# Varying a minibinder against phosphoribosyl-ATP pyrophosphatase

The target, a bacterial phosphoribosyl-ATP pyrophosphatase: MPENDIFKKLFAVLESRKSAEPSSSYVASLYANGTEKINSKITEEASEVCEAAMETDKKHLVHEICDLIFHTLVLAEHREITLSEIEAELARRFGTSGIEEKVSRPVKKDAAHKENKENNNAS

The starting binder, 64 residues long: GNSSDEEEEALAMMFADVLEEMVEENIEEEGDEMTDEDKEILRAEPQLLRAGFEAYFAEKRARQ

Structure prediction before any mutation:
Amino acid sequence: MPENDIFKKLFAVLESRKSAEPSSSYVASLYANGTEKINSKITEEASEVCEAAMETDKKHLVHEICDLIFHTLVLAEHREITLSEIEAELARRFGTSGIEEKVSRPVKKDAAHKENKENNNAS
Amino acid sequence: GNSSDEEEEALAMMFADVLEEMVEENIEEEGDEMTDEDKEILRAEPQLLRAGFEAYFAEKRARQ
Repeated sequence: MPENDIFKKLFAVLESRKSAEPSSSYVASLYANGTEKINSKITEEASEVCEAAMETDKKHLVHEICDLIFHTLVLAEHREITLSEIEAELARRFGTSGIEEKVSRPVKKDAAHKENKENNNAS
Repeated sequence: GNSSDEEEEALAMMFADVLEEMVEENIEEEGDEMTDEDKEILRAEPQLLRAGFEAYFAEKRARQ
């Protein structure tokens, strides 16, 4: 059964760029500049989607939508959100269209804890 | 094959196009401070994404 393989592959590429040099990777440069820079790109691309939506060229609109999606996935990677977690939230909402409750397994990362300790990455 | 597979491939190639466009914009805005080697390395990033998608769809069709 096919799955959302293009998003999986895209996300894997975005993850791999976390270890790349910022001078050699646009994506790595976004990570290095941080959340404010990524948010700025998202806002810019969202505005371009809205402008393209007022035009008749559907291909341009699809490109701008993909551009926006691309940068939101960069944000997700930067904040250590996995594609599976996004999919789980979407599935939770779809599966709870009349039943809302505790099924979700929200992402929990200790974003503030990882760089200290020379690690104890025992596992 | 059906039209869904063709649409999926087109979408994947659009993401490669997006990255390529972003890289070229980056080079236009900051390229005076980049060496030619830096630009070449940056341009490889979207090429690798595109090649990865091309390989994926080639393998998908070969398995059918």

The site is mostly helical. It combines hydrophobic target residues, including Ile6, Phe7, Leu10 and Phe70, with more polar ones, including Arg17, Tyr26, Asp67, His71 and a loop from Ser23 to Ser25. Two binder helices lie against it.

All structures and binding effects here are computed, not measured. Each mutation is made in the binder, on the best design so far, and the contact partners named belong to the target.

## Methionine 22 to isoleucine

Met22, on the binder's first helix, rests against Tyr26 and His71. With isoleucine, predicted binding is far weaker, and no reliable pose emerges. The shorter, stiffer hydrocarbon may fit poorly among these partly polar neighbours.

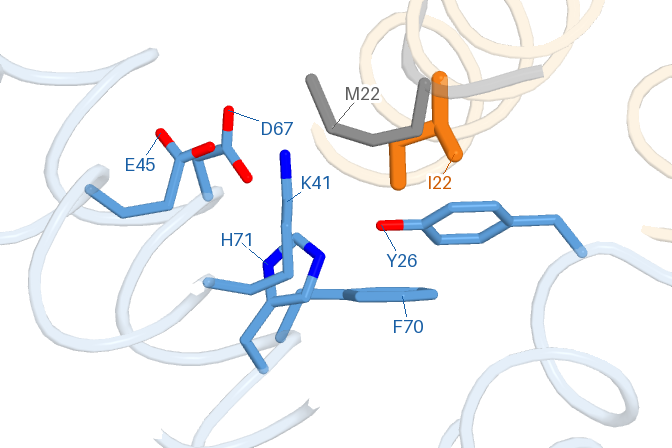
Methionine 22 (gray) to isoleucine (orange), overlaid on the earlier pose, with target residues including Tyr26, Asp67 and His71 in blue. Here and below, any dashes link polar atoms that lie close in one sampled model; a bond that most other predictions lack is treated as absent in the text.

## Methionine 22 to tyrosine

Tyrosine puts a large aromatic ring where Met22 meets Tyr26 and His71. This mutant ranks lower than the start. Its placement is uncertain, so crowding by the ring is only a possible cause.

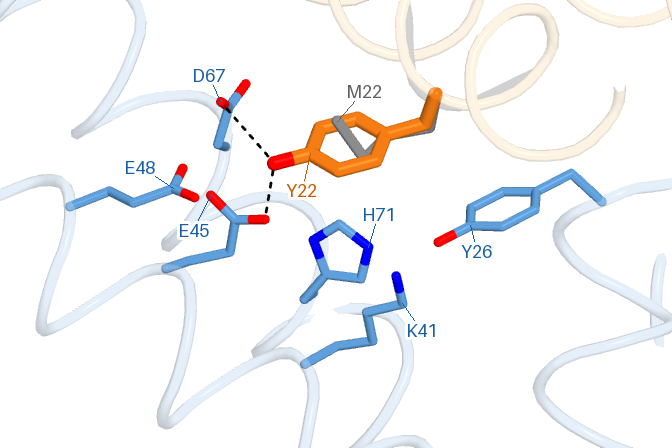
Methionine 22 to tyrosine, near the target's Tyr26, Asp67 and His71.

## Aspartate 38 to isoleucine

Asp38, on the second helix, only grazes Ser23. Isoleucine leaves predicted binding about the same. It makes equally little contact, which suggests that this side chain contributes little. Aspartate stays.

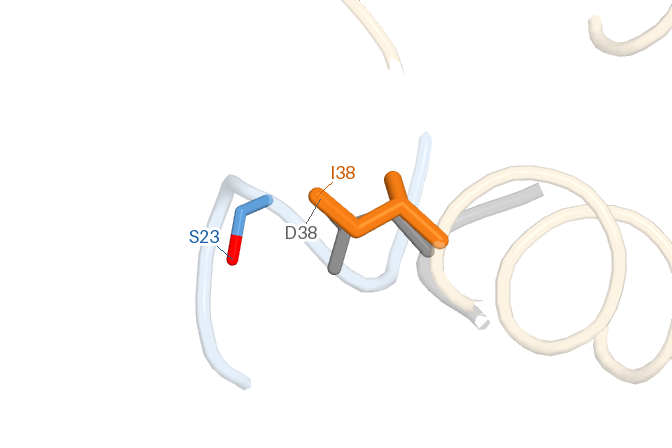
Aspartate 38 to isoleucine, beside the target's Ser23.

## Methionine 22 to threonine

Threonine offers Tyr26 and His71 a small, polar partner in place of Met22. The predicted effect is neutral, and methionine stays. Threonine keeps both contacts and adds a hydrogen bond to Asp67. It branches near the backbone just as isoleucine does, so that bond may compensate for an awkward shape.

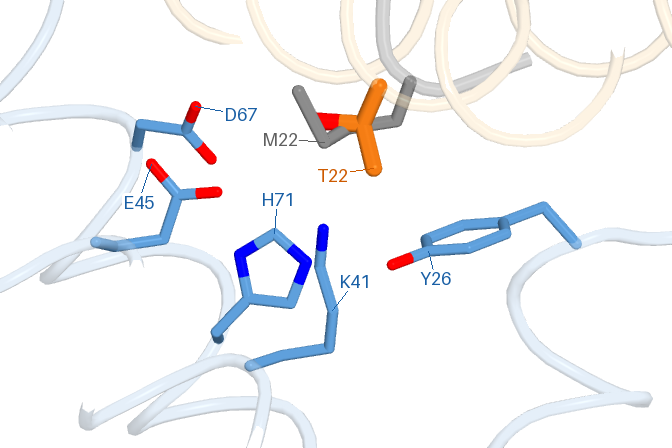
Methionine 22 to threonine, with the target's Tyr26, Asp67 and His71.

## Isoleucine 41 to glycine

Ile41 leans on Ser24, and glycine removes its side chain altogether. The mutant outperforms the start in silico and becomes the best design so far.

Gly41 hardly reaches Ser24, but the binder's Asp38 now packs against Ser23 and hydrogen-bonds to it, while its Leu42 gains contact with Tyr26. Removing the side chain may let the helix settle against the target's loop.

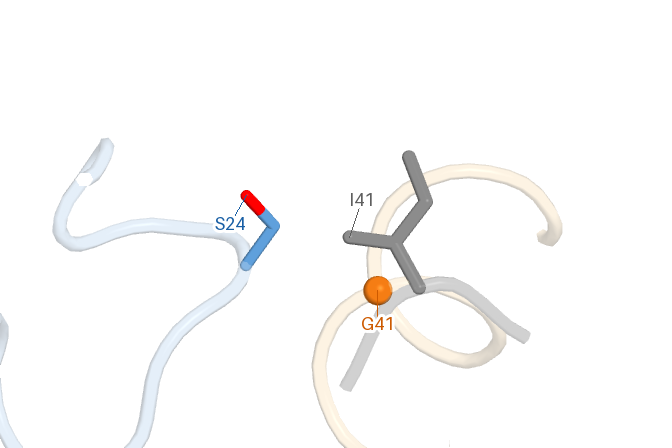
Isoleucine 41 to glycine, next to the target's Ser24.

## Glutamate 45 to leucine

The binder's Glu45 forms a salt bridge with Arg17 and hydrogen bonds to Ser25 and the backbone of Tyr26 and Val27. Leucine has a strongly negative predicted effect, with no dependable pose. A hydrocarbon can make none of these bonds and probably leaves the target's polar groups without a partner.

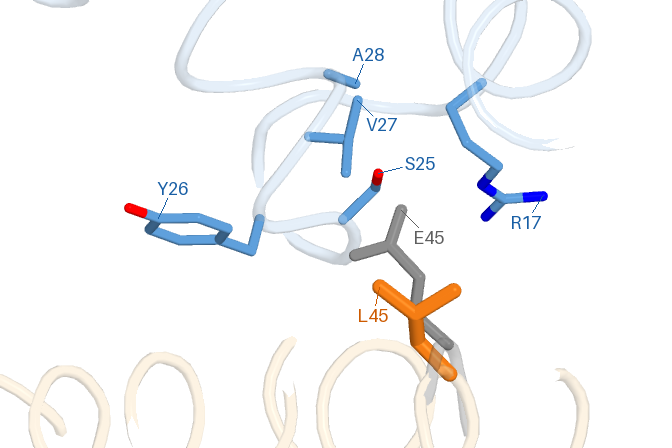
Glutamate 45 to leucine, overlaid on the earlier pose, with the target's Arg17, Ser25, Tyr26 and Val27.

## Glycine 41 to threonine

Threonine restores a side chain where Gly41 just brushes Ser24. It ranks far lower and cannot be placed with confidence. It may obstruct the approach to the loop, although size is not the whole explanation, since the larger isoleucine is accommodated in the starting design.

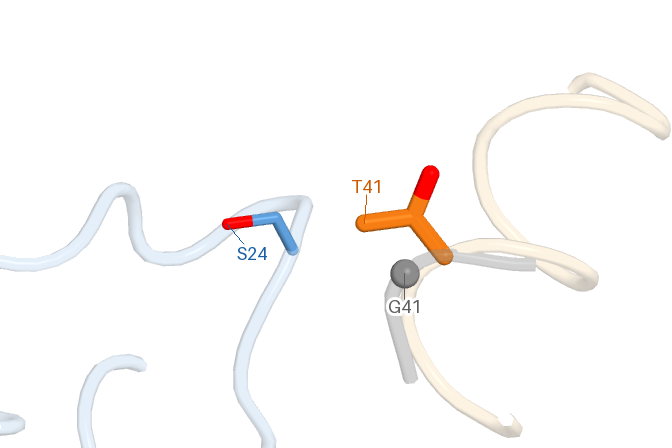
Glycine 41 to threonine, beside the target's Ser24.

## Phenylalanine 53 to histidine

Phe53 covers Ile6, Lys9 and Leu10. Predicted binding is much weaker with histidine, and the bound arrangement is unclear. A smaller, polar ring is probably a poor match for this largely hydrocarbon surface.

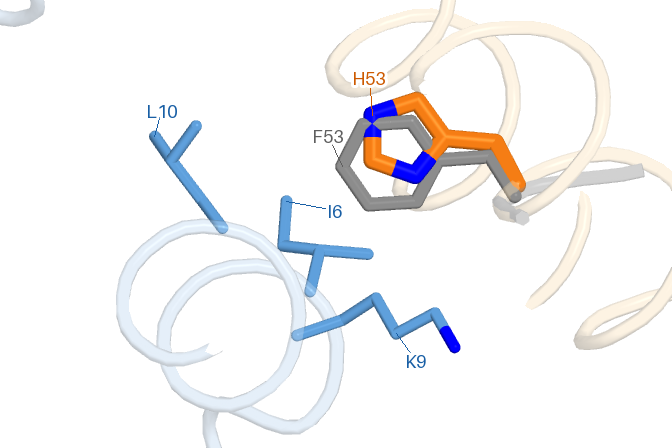
Phenylalanine 53 to histidine, overlaid on the earlier pose, with the target's Ile6, Lys9 and Leu10.

## Methionine 22 to histidine

In the Gly41 design, Met22 still touches Tyr26 and His71. Histidine here ranks higher and is carried forward.

His22 keeps both partners, and also packs against Asp67 and hydrogen-bonds to it. Threonine bonds to Asp67 too, without a gain, so the advantage probably comes from pairing that bond with a compact ring that fills the space well.

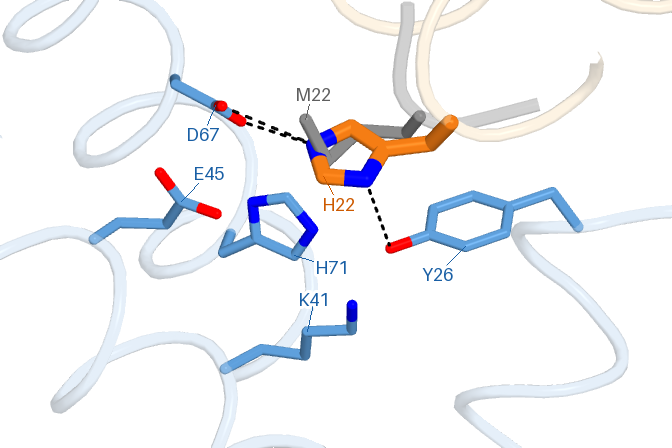
Methionine 22 to histidine, among the target's Tyr26, Asp67 and His71.

## Tyrosine 56 to histidine

Tyr56 lies against Asp5. With histidine the ranking is essentially unchanged, and tyrosine is retained. His56 makes the same contact, so either ring seems adequate.

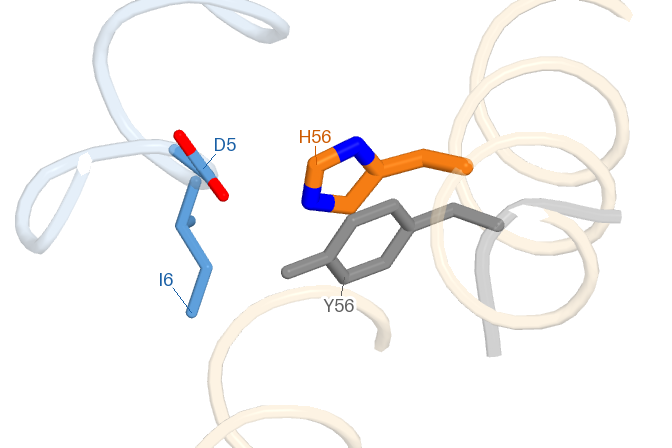
Tyrosine 56 to histidine, near the target's Asp5 and Ile6.

## Aspartate 38 to tyrosine

In the best design so far, Asp38 touches Ser23 and hydrogen-bonds to it. The tyrosine mutant underperforms by a wide margin in silico and has no well-defined pose. Its bulky ring may not fit beside the loop.

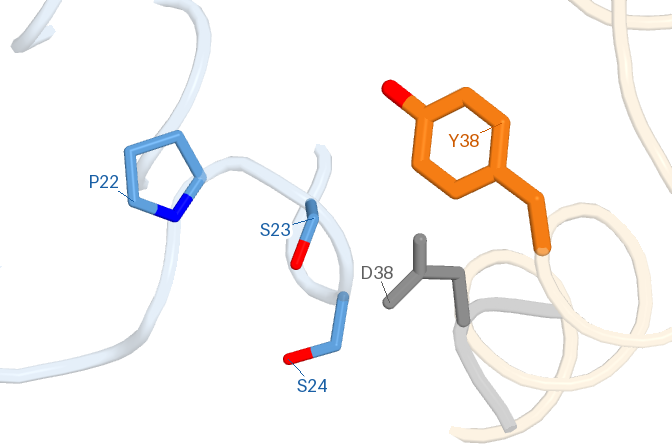
Aspartate 38 to tyrosine, with the target's Pro22, Ser23 and Ser24.

## Glutamate 8 to tyrosine

Glu8 sits against Ile6. Tyrosine makes no appreciable difference to predicted binding and is not kept. It also touches only Ile6, so the larger hydrophobic surface apparently adds little.

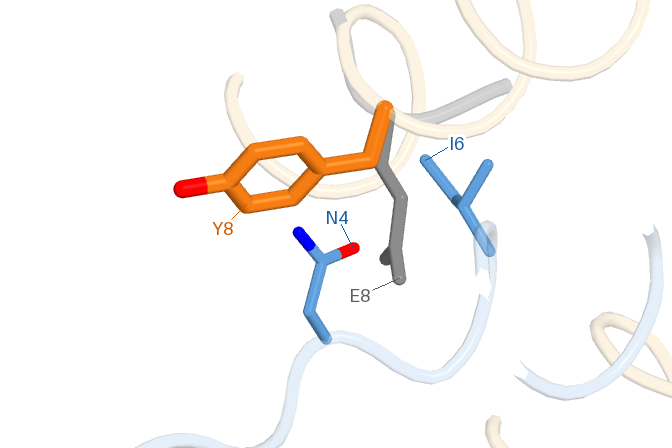
Glutamate 8 to tyrosine, near the target's Asn4 and Ile6.

## Asparagine 26 to lysine

The binder's Asn26 has no consistent target contact in the best design so far. The predicted effect of lysine is positive, and it joins Gly41 and His22.

Lys26 only skims the target's Tyr26 and Ser29, so the contacts do not explain the gain. Lysine generally favors helices more than asparagine does, and may steady the binder's first helix.

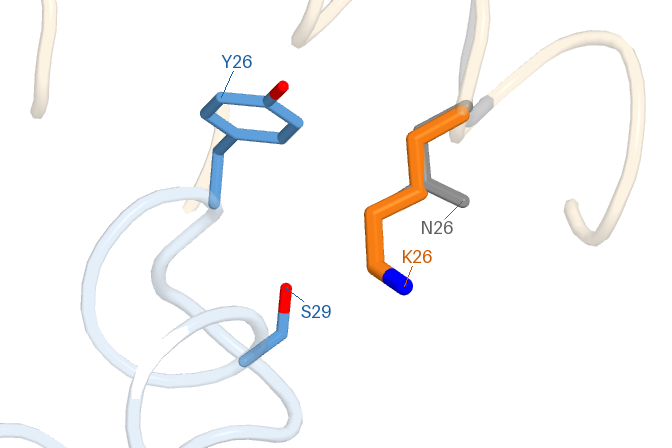
Asparagine 26 to lysine, with the target's Tyr26 and Ser29.

## Leucine 19 to arginine

Leu19 nestles against Tyr26 and Phe70. Arginine makes predicted binding far weaker, and no trustworthy pose remains. Burying a long, charged side chain in this aromatic patch is likely to be costly.

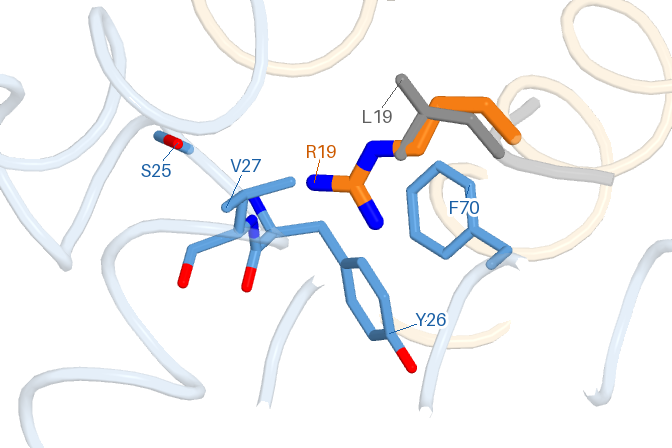
Leucine 19 to arginine, overlaid on the earlier pose, near the target's Tyr26 and Phe70.

## Aspartate 38 to glycine

Glycine removes the Asp38 side chain, which contacts Ser23. The mutant ranks about level with the best design so far, which keeps aspartate. The hydrogen bond is gone, leaving only faint contact with Ser23 and Ser24. That bond therefore seems dispensable, which points to bulk as tyrosine's problem here.

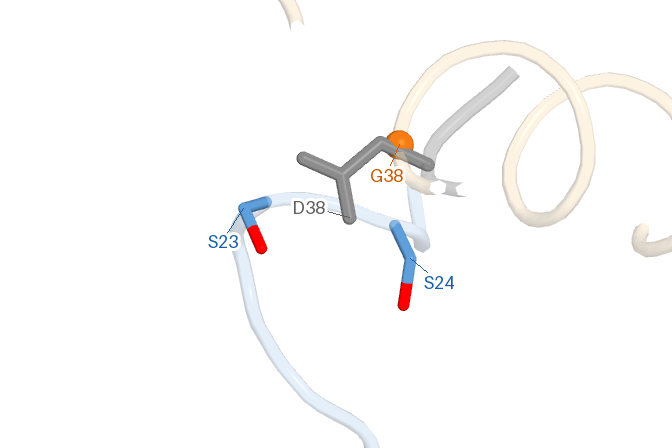
Aspartate 38 to glycine, beside the target's Ser23 and Ser24.

## Phenylalanine 15 to valine

Phe15 reaches into a pocket lined by Phe7, Leu10, Cys66, Ile69 and Phe70. Valine underperforms in silico. It retains only Leu10 and Cys66, and the binder's Val18 also loses touch with Phe70. The smaller side chain probably leaves the pocket underfilled.

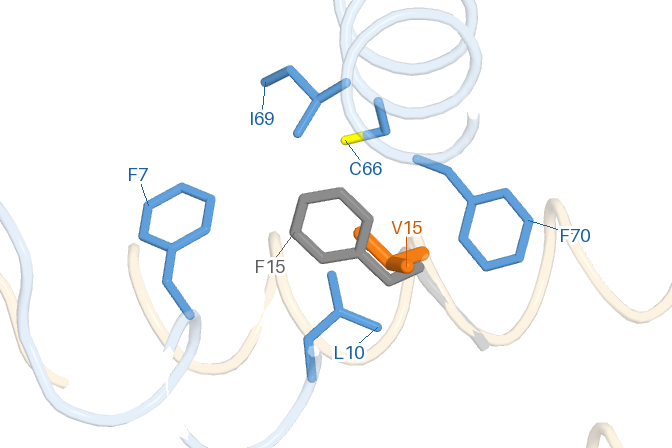
Phenylalanine 15 to valine, among the target's Phe7, Leu10, Cys66, Ile69 and Phe70.

## Phenylalanine 57 to glutamate

Phe57 rests on Ile6. The predicted effect of glutamate is negative. Glu57 finds no lasting partner, and the binder's Tyr56 loses its packing on Asn4 and its hydrogen bond to that residue's backbone. The binder's Phe15 gains contact with Ile6, but apparently not enough to replace the lost hydrophobic cover.

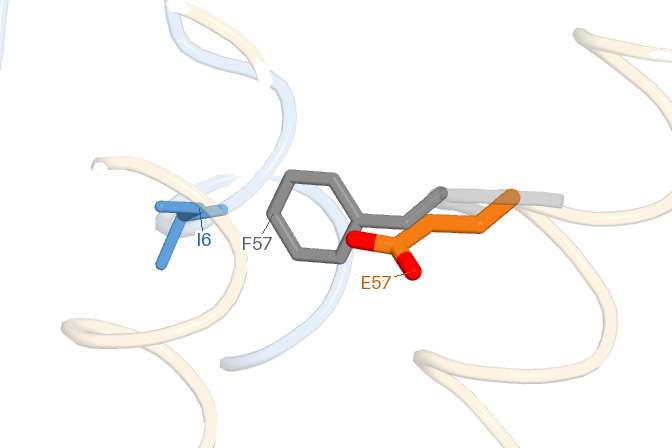
Phenylalanine 57 to glutamate, next to the target's Ile6.

## The final design

The highest-ranking sequence: GNSSDEEEEALAMMFADVLEEHVEEKIEEEGDEMTDEDKEGLRAEPQLLRAGFEAYFAEKRARQ

It combines isoleucine 41 to glycine, methionine 22 to histidine and asparagine 26 to lysine. It ranks far higher than the start, and its interface is predicted with confidence.

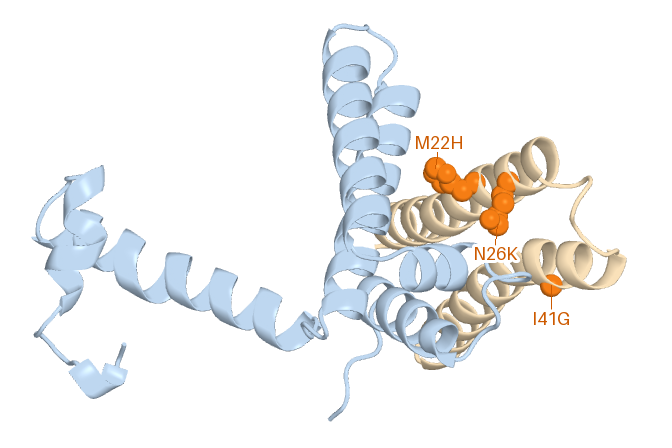
The final complex, with the target pale blue, the binder pale orange and the changes at binder positions 22, 26 and 41 as orange spheres.

## What this target wants from a binder

The predictions favor a hydrophobic core on the binder: a large ring at position 15 for the pocket around Leu10 and Phe70, leucine at 19 against Tyr26 and Phe70, and phenylalanines at 53 and 57 over Ile6. They disfavor shrinking 15, making 53 polar, or placing a charge at 19 or 57.

Beside that core, they favor well-matched polar groups: glutamate at binder position 45 for Arg17, Ser25 and the adjoining backbone, and histidine at 22 for Tyr26, Asp67 and His71. Leucine at 45 and isoleucine or tyrosine at 22 weaken predicted binding.

At the rim, the models prefer glycine at binder position 41 and, for less clear reasons, lysine at 26. Positions 8, 38 and 56 allow some variation, but the predictions argue against tyrosine at 38 or threonine at 41, where the binder meets the target's serine loop.